# Reading a nanobody against a Thermomonosporaceae deaminase, one substitution at a time

What kind of surface does the binder cover? The target is a deaminase from Thermomonosporaceae, possibly one domain of a larger protein. The nanobody sits on a patch of strands and neighbouring loops where greasy side chains lie among acidic ones. The structures and the outcomes below are all computed, never measured: plausible, perhaps, but still predictions.

Target sequence: MEDAADGRTPPPEGNVVTADLKAGGVRGSFDVVAGEAARPAAPRFTVPERDAGHAEYLVLEAAAERIANRRAKGLLRMFSEYYPCASCRAVMQQFLRAYPRMSIELGYGRGEPEAFAPDPVNPRIELTPVEP

Starting nanobody: QVQLQESGGGLVQAGGSLRLSCAASGSTSGINLMGWYRQAPGKEREFVAAITKGGNTAYADSVKGRFTISRDNAKNTVYLQMNSLKPEDTAVYYCAVYQISEGFKSYWGQGTQVTVSS

In silico complex, binder last:
């Protein structure tokens, strides 16, 4: 099945991500359900085609579209129902290379991060389980 | 603090319908996501459905086409309309909400039992 733990986090269909952006004076709020938002025609980040519908990736593209100043300082805080897949975590690295004064915090409700190879360390990315 | 109160559970025959409600009270401004989860005996809690502040919805594959999530913003209430119920839907159903403005916070209801007899 699509959940074979091959280095991808296959969200249940319709994984939901909600996010809050603060970048200098720019503020934004995003709600994306996997597969429902369109990939931008001129995407800023590289992602495998099979993962281009993931909500985490689409939020990162939407946030980047809001930030004109590459030097803006701030935070993109995201909640995802499931731990983000390797491709989406790689897009977070790309985002922070493009916006070197930004940080990302992502909370996740479900998923097993230990089922994946560890990411390169980035002190501006924090992934945190969110439990009751 | 957010308090959640579920209602609408009960016993129903297979093929029947139930409507669950979850009313949020307290510090409800800034709720980003409201959703339903369920836990059957001896199984892990699983996602059922969620609705965003903007009205976008997501469903688990096992309920898609049979369940509908909706919300009433004036009442801070989320609903789960459950149609074509199956014995496999038997579980305790939990309402959950998430806020992210000041860090990650989640709140869960006490749960409501849904039992579907064959």
């Amino acid at each position: 099945m699509e959940d074979a733990a091959d280095g991808r986090t296959p969200p249940p269909e319709g994984n939901v991500v909600t996010a809050d952006l603060k970048a200098g004076g720019v503020r934004g709020s995003f709600d994306v359900v996997a597969g429902e938002a369109a990939r931008p025609a001129a995407p800023r980040f590289t992602v495998p085609e099979r993962d281009a519908g993931h909500a985490e990736y689409l939020v990162l593209e939407a946030a980047a579209e809001r930030i004109a100043n590459r030097r803006a300082k701030g935070l993109l805080r995201m909640f995802s129902e499931y731990y983000p897949c390797a491709s989406c975590r790689a897009v977070m690295q790309q985002f922070l290379r493009a916006y070197p004064r930004m940080s990302i915090e992502l909370g996740y409700g479900r998923g097993e991060p230990e089922a994946f190879a560890p990411d390169p360390v980035n002190p501006r990315i924090e992934l945190t389980p969110v439990e009751p | 603090q957010v308090q959640l109160q579920e209602s609408g559970g009960g016993l129903v025959q297979a093929g029947g319908s139930l409507r669950l409600s979850c009313a949020a009270s307290g510090s409800t401004s800034g709720i980003n996501l409201m959703g339903w989860y369920r836990q059957a005996p001896g199984k892990e809690r699983e996602f059922v459905a969620a609705i965003t502040k903007g009205g976008n919805t997501a469903y688990a594959d096992s309920v898609k086409g049979r369940f509908t999530i909706s919300r009433d913003n004036a009442k801070n209430t989320v609903y789960l309309q459950m149609n074509s119920l199956k014995p496999e839907d038997t579980a305790v159903y939990y309402c959950a909400v998430y806020q992210i403005s000041e860090g990650f916070k989640s709140y869960w209801g006490q749960g409501t039992q849904v039992t579907v007899s064959s």

Where does the starting design touch? Numbers run sequentially along each chain. In CDR3, the binder's Phe104 packs along a strand around the target's Met78 and Phe79 and reaches Val130. Ile100 packs on Thr18, Ala19, Asp20 and Arg77, while Tyr98 covers Phe79 and Val130. In CDR1, Asn32 hydrogen-bonds Thr18 and Leu33 packs on Val16 and Phe79. CDR2 lies near Asp31, and the framework's Tyr37 hydrogen-bonds Glu81. This design is the first parent; a substitution is carried forward only if its trial outperforms the parent.

## Trial 1: K53R/S101E

What happens when Lys53 in CDR2 becomes arginine and Ser101 in CDR3 becomes glutamate? The pair outperforms the parent in silico and becomes the new parent. Lys53 only grazes the target's Asp31, whereas Arg53 hydrogen-bonds Thr18 and the backbone of Ala19 and forms salt bridges with Asp20 and Asp31. Residue 101 keeps its backbone hydrogen bond to Arg77 either way, and Asn56 loses its bond to the backbone of Asp31. Arginine's charge probably suits this acidic spot, but the trial does not separate the two substitutions.

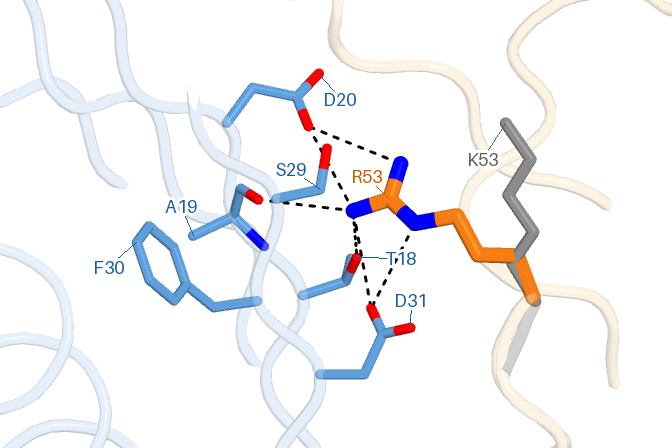
K53R beside the target's Thr18, Ala19, Asp20 and Asp31, with the old side chain gray, the new one orange and the target's residues blue. Here and below, any dashes link polar atoms that lie close in one sampled model; only those that persist from model to model count as bonds in the text.

## Trial 2: Y98F/I100W

Can two CDR3 positions change together, Tyr98 to phenylalanine and Ile100 to tryptophan? The double variant underperforms in silico by a wide margin, so the parent stays. Tyr98 packs on Phe79 and Val130; Ile100 packs on Thr18, Ala19, Asp20 and Arg77 and gives Arg77 a backbone hydrogen bond. The variant has no trustworthy modelled placement, so its new contacts cannot be read. Tryptophan may be too large for isoleucine's place, though either substitution could be at fault.

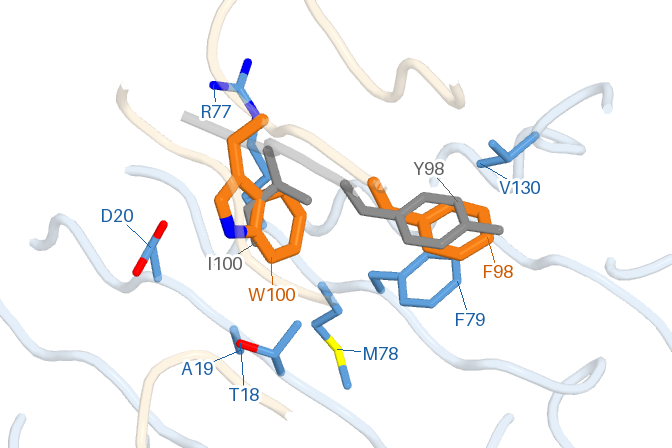
Y98F and I100W near the target's Thr18, Asp20, Arg77, Phe79 and Val130.

## Trial 3: N56K/I100K

What if lysine replaces both Asn56 in CDR2 and Ile100 in CDR3? This variant also falls far short of the parent in silico, and the parent is kept. Asn56 makes only light contact with Asp31, Val33 and Glu36, while Ile100 holds the packing and backbone bond described above. The model does not settle on a binding position for the variant. Swapping a greasy side chain for a charged one beside Arg77 likely hurts, but N56K is not ruled out as a cause.

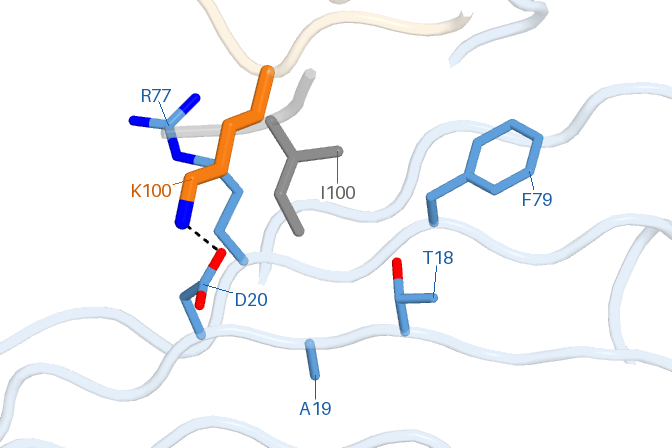
I100K near the target's Thr18, Ala19, Asp20, Arg77 and Phe79.

## Trial 4: Y59R

Does arginine suit position 59, at the end of CDR2? It outperforms the parent in silico and is carried forward. The contacts say little about why: Tyr59 brushes Glu13, and Arg59 brushes Gly14 instead. Elsewhere Arg53 gains packing on Asp31, while Gly54 loses a backbone hydrogen bond to that residue. A positive charge in a generally acidic neighbourhood may help, but no direct contact demonstrates it.

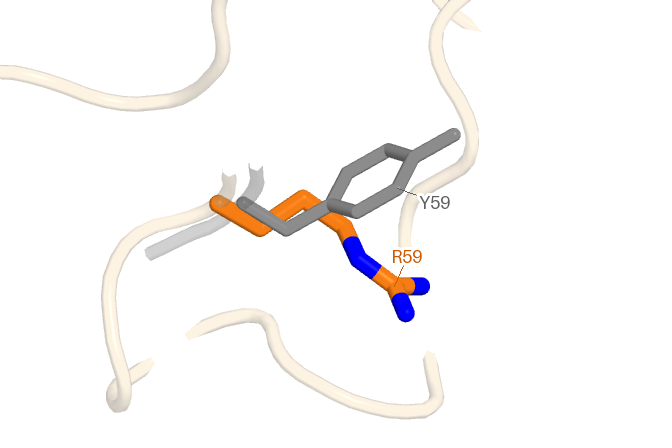
Y59R, with no target residue close enough to be drawn.

## Trial 5: A50S/Y98H

How does the design respond to serine for Ala50 in CDR2 and histidine for Tyr98 in CDR3? It underperforms the parent heavily in silico, and neither substitution is kept. Ser50 touches Val16 as lightly as Ala50 does. His98 stays on Phe79 but trades Val130 for Pro132, and Trp108 gains a hydrogen bond to the backbone of Pro132. Arg53, meanwhile, loses its bond to Thr18, its salt bridge with Asp20 and its packing on Asp31. That weakened charge pairing is a likely cost, whichever substitution brings it about.

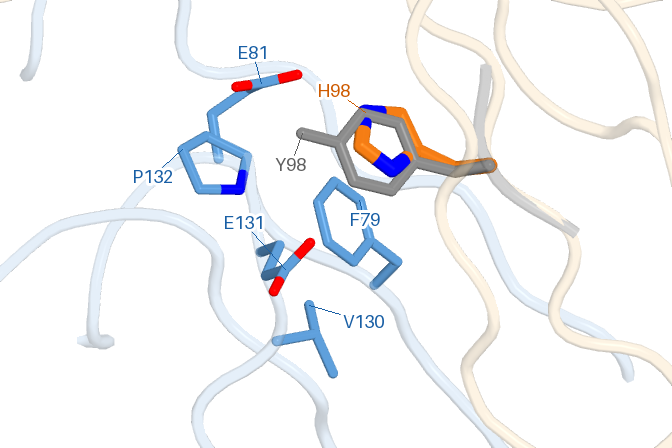
Y98H near the target's Phe79, Val130, Glu131 and Pro132.

## Trial 6: N32Y

Is there room for tyrosine in place of Asn32 in CDR1? In silico the variant underperforms by a large margin, leaving the parent unchanged. Asn32 both hydrogen-bonds and packs on Thr18. With tyrosine, no dependable pose emerges, so nothing can be said of its contacts. The simplest inference is size: a bulky ring replaces a small polar side chain.

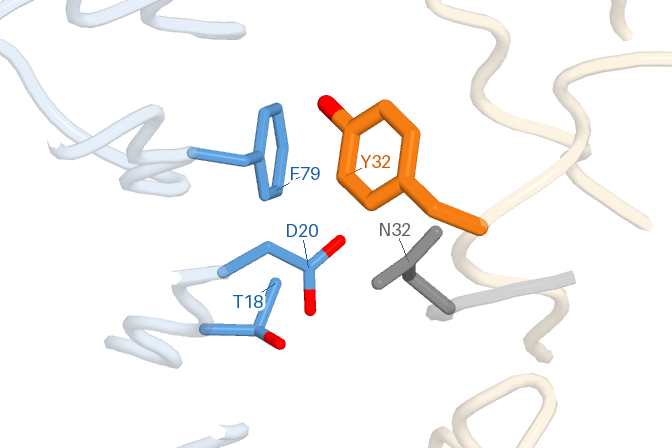
N32Y near the target's Thr18, Asp20 and Phe79.

## Trial 7: E101P

What does proline do in place of Glu101 in CDR3? The result underperforms the parent by far in silico, and Glu101 remains. The backbone bond to Arg77 survives and Pro101 packs on Asp20, yet the whole pose shifts. Tyr37 and Arg45 now pack on Pro132, and Gly54 regains its backbone bond to Asp31. In exchange, Asn32 loses both its contacts with Thr18, and Leu33 comes off Val16. Those lost CDR1 contacts probably outweigh the gains.

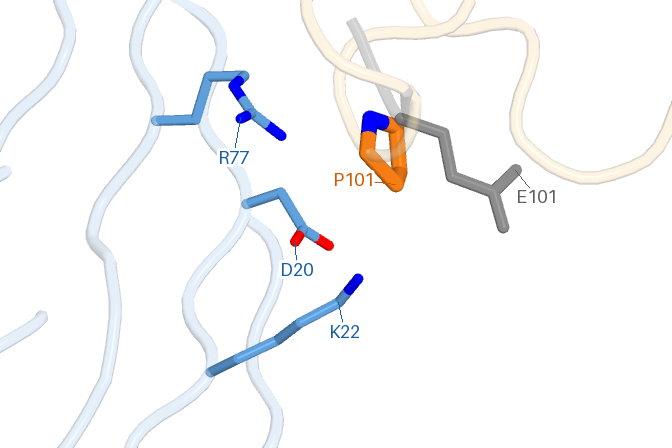
E101P near the target's Asp20, Lys22 and Arg77.

## Trial 8: G54T/Y98D

And if Gly54 in CDR2 becomes threonine while Tyr98 in CDR3 becomes aspartate? Predicted performance drops far below the parent's, which stands. Gly54 barely meets Asp31, while Tyr98 packs on Phe79 and Val130. The variant's placement is too uncertain to show what replaces these contacts. Aspartate brings a negative charge close to Glu131, a plausible source of repulsion, but the threonine might contribute too.

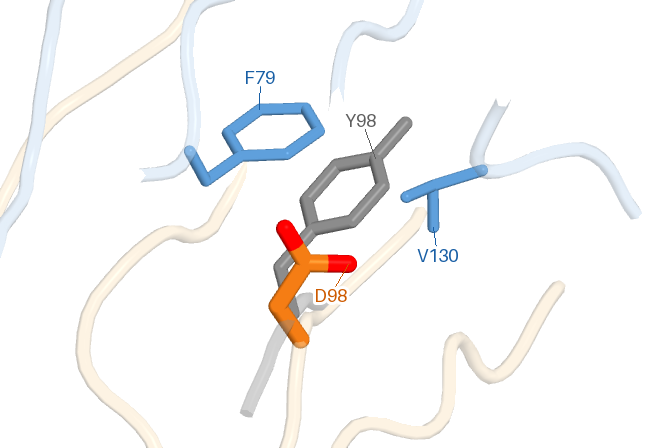
Y98D, with the variant laid onto the earlier design's pose, near the target's Phe79 and Val130.

## Trial 9: Y98W

Would a larger aromatic serve at position 98? Tested alone, tryptophan underperforms the parent in silico, again by a wide margin, and is dropped. Trp98 keeps Phe79 but loses Val130. Asn56 gains a hydrogen bond to the backbone of Asp31, while Arg53 loses its bond to Thr18 and its packing on Asp31, and Ala58 leaves Gly14. The extra bulk may disturb the neighbouring contacts; being aromatic is evidently not enough here.

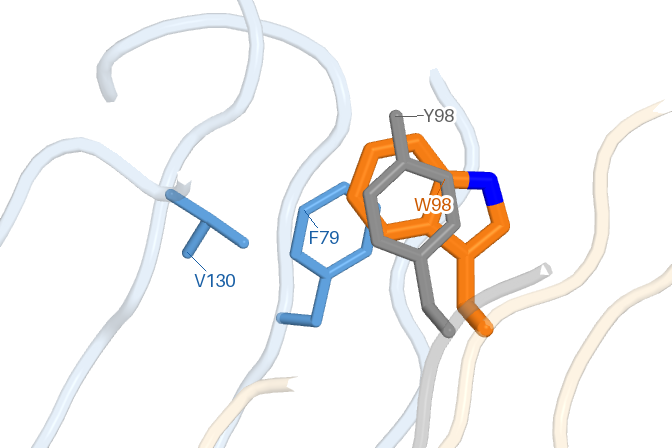
Y98W near the target's Phe79 and Val130.

## Trial 10: N32F

What if the ring at position 32 is phenylalanine, without a hydroxyl? The variant underperforms strongly in silico, and the parent keeps Asn32. The asparagine's hydrogen bond to Thr18 is one that phenylalanine's side chain cannot make. No firm pose is predicted, so the rest stays unseen. As with tyrosine, a ring is probably too bulky here.

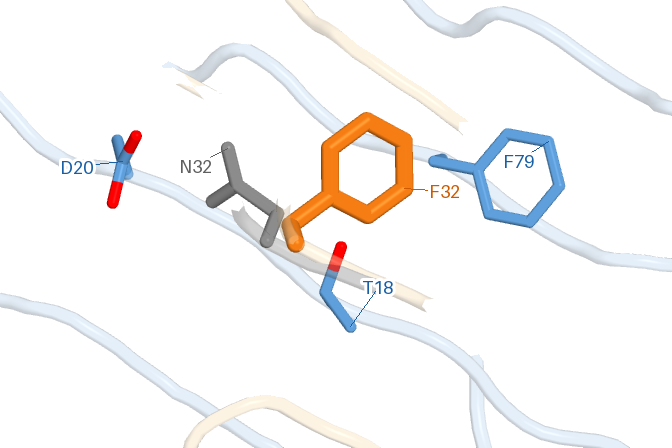
N32F near the target's Thr18, Asp20 and Phe79.

## Trial 11: R53Y

Can tyrosine do the work of Arg53 in CDR2? It underperforms the parent in silico, though not as drastically as many variants, and is not adopted. Arg53's bond to Thr18 and its salt bridges with Asp20 and Asp31 give way to a light touch on Asp31. Thr52 and Asn56 gain hydrogen bonds to Asp31, but Asn32 loses its bond to Thr18, and Glu101 ends up near the like-charged Asp20. Tyrosine's lack of positive charge is the likely handicap.

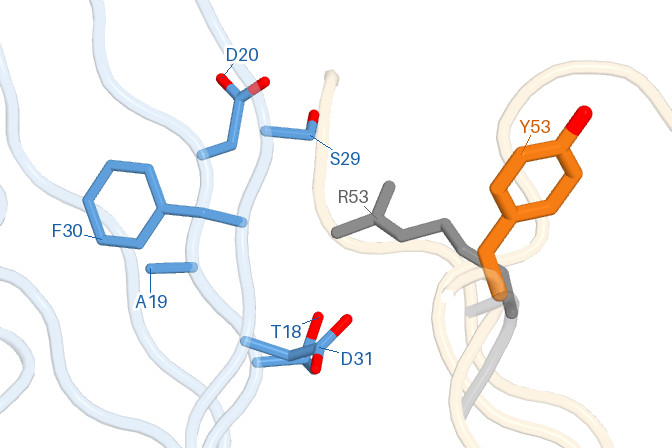
R53Y near the target's Thr18, Ala19, Asp20 and Asp31.

## Trial 12: R53P/N56H

How do proline at position 53 and histidine at position 56, both in CDR2, fare together? Their combination underperforms by a large margin in silico, so the parent holds. Pro53 merely grazes Thr18 and Asp31, with no salt bridges. His56 packs on Asp31 where Asn56 hydrogen-bonds Glu36. Thr52 and Gly54 gain bonds to Asp31, but Tyr37 loses its packing on Glu81 and Arg45 its backbone bond to Arg110. Losing arginine's charge probably matters, though N56H may share the blame.

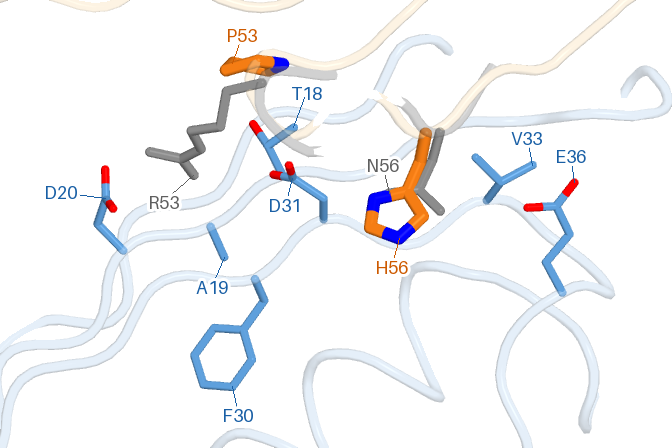
R53P and N56H near the target's Thr18, Asp20, Asp31 and Glu36.

## Trial 13: N32Y/S106G

Does tyrosine at position 32 behave differently when Ser106 in CDR3 becomes glycine? The pair remains far behind the parent in silico, and both substitutions are set aside. Asn32 holds Thr18, and Ser106 hydrogen-bonds the backbone of Glu131. Glycine has no side chain to make that second bond. The variant's position on the target is unresolved, so the two losses cannot be weighed separately.

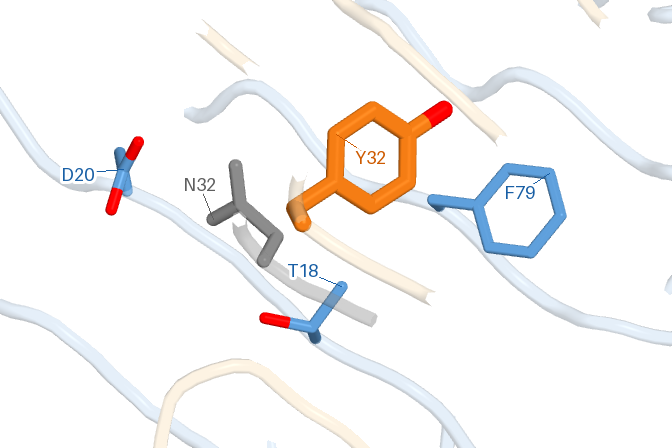
N32Y near the target's Thr18, Asp20 and Phe79.

## Trial 14: R53K

Is a positive charge at position 53 sufficient, or does arginine itself matter? Lysine underperforms the parent in silico, by a plain rather than a huge margin, and Arg53 stays. Lys53 only skims Ser29 and Asp31, without arginine's bond to Thr18 or its salt bridges. Gly54 and Asn56 pick up hydrogen bonds to Asp31 that do not make up the difference. Because this substitution stands alone, it supports arginine specifically, probably because its larger charged group can make more hydrogen bonds.

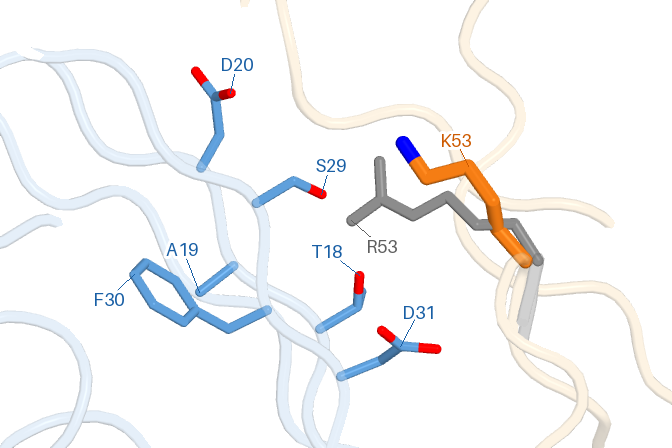
R53K near the target's Thr18, Ala19, Asp20, Ser29 and Asp31.

## Trial 15: R53L/A58R

What if the arginine effectively moves within CDR2, with leucine at position 53 and arginine at 58? In silico this underperforms badly, and the parent is retained. Arg58 looks busy: it packs around Val16 and Val33, hydrogen-bonds the backbone of Gly14 and forms a salt bridge with Glu81. Yet Tyr37 and Phe47 lose their contacts with Glu81, and Leu53 just touches Asp31. The uncharged leucine probably leaves the acidic pair unanswered, although A58R may also do harm.

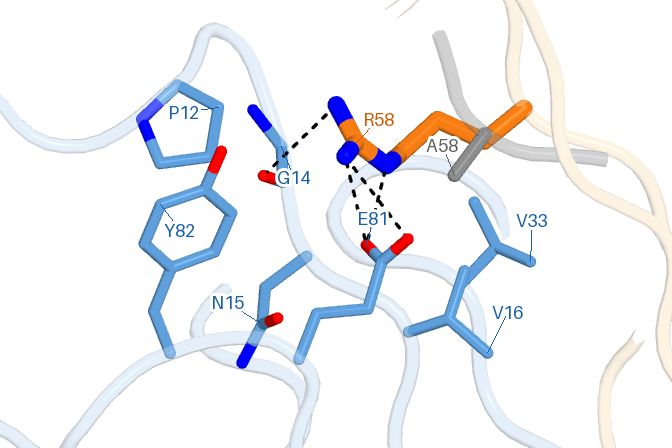
A58R near the target's Gly14, Asn15, Val16, Val33 and Glu81.

## Trial 16: L33F/R53D

How does the design take phenylalanine for Leu33 in CDR1 and aspartate for Arg53 in CDR2? It underperforms by a wide margin in silico, and the parent carries on. Leu33 packs on Val16 and Phe79, while Arg53 pairs with Asp20 and Asp31. No credible pose shows the replacements at work. Aspartate would likely repel those two acids, but the part played by L33F is unknown.

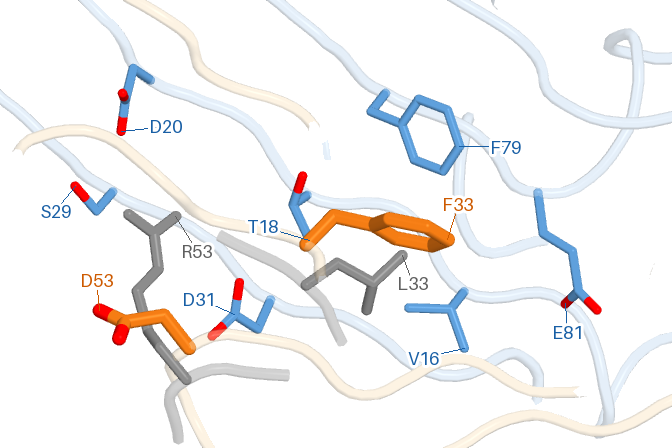
L33F and R53D near the target's Val16, Asp20, Asp31 and Phe79.

## Trial 17: G54N

What does a small polar side chain do at position 54 in CDR2? Asparagine outperforms the parent in silico and becomes part of the new parent. Gly54 hardly meets Asp31; Asn54 packs on it. Arg53 also gains a hydrogen bond to the backbone of Ala19, and Asn56 one to the backbone of Asp31, while Ile100 gives up its packing on Thr18. The added polar contact beside Asp31 is a reasonable explanation.

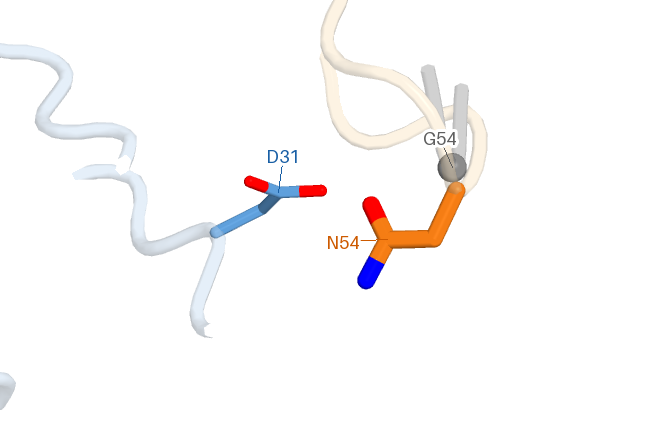
G54N near the target's Asp31.

## Trial 18: N56P/Y98R

Can proline at position 56 in CDR2 and arginine at position 98 in CDR3 work together? They outperform the parent in silico, and both are carried forward. Pro56 gives up a hydrogen bond to the backbone of Asp31 and only brushes Val33 and Glu36. Arg98 keeps Phe79, loses Val130 and hydrogen-bonds the backbone of Glu131. Trp108 now bonds Glu131 as Ser106 lets go, and Arg53 adds a backbone bond to Asp31. A positive charge near Glu131 probably helps, but the share owed to N56P is unresolved.

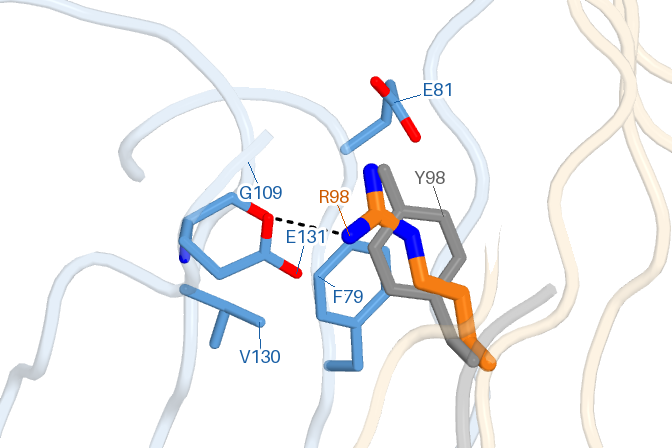
Y98R near the target's Phe79, Val130 and Glu131.

## Where the design ends up

Which design is best overall? It is the one from Trial 18, carrying K53R, S101E, Y59R, G54N, N56P and Y98R, and it outperforms the starting design by a wide margin in silico.

Final nanobody: QVQLQESGGGLVQAGGSLRLSCAASGSTSGINLMGWYRQAPGKEREFVAAITRNGPTARADSVKGRFTISRDNAKNTVYLQMNSLKPEDTAVYYCAVRQIEEGFKSYWGQGTQVTVSS

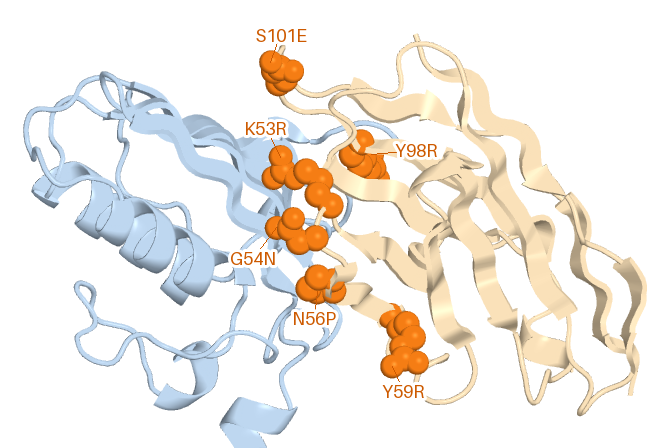
The whole final complex, with the target pale blue, the binder pale orange and the side chains that differ from the start shown as orange spheres.

## What this target wants from a binder

Which positions carry the interface? The predictions favor arginine at position 53, facing Asp20 and Asp31: lysine and tyrosine each do worse alone, and proline, leucine and aspartate fail in combinations. They favor a small polar asparagine at position 32, against Thr18, since both aromatic rings tried there fall far behind.

What should fill CDR3? Ile100 is best left greasy and moderate in size, though tryptophan and lysine were tried there only alongside other changes. Position 98 appears to welcome arginine near Glu131, with the caveat that it arrives with N56P; tryptophan alone does poorly. Glu101 is preferred to proline, but its advantage over serine is never isolated. Phe104 is never varied, yet its broad packing around Phe79 gives good reason to keep it.

What about the edge of CDR2? Asparagine at 54 and arginine at 59 are each favored on their own, the latter without a clear contact to explain it.

What is best avoided? The predictions count against bulk at position 32 and against losing arginine at 53. They also advise caution with negative charge facing the target's acidic residues, and with any new contact that costs established ones elsewhere.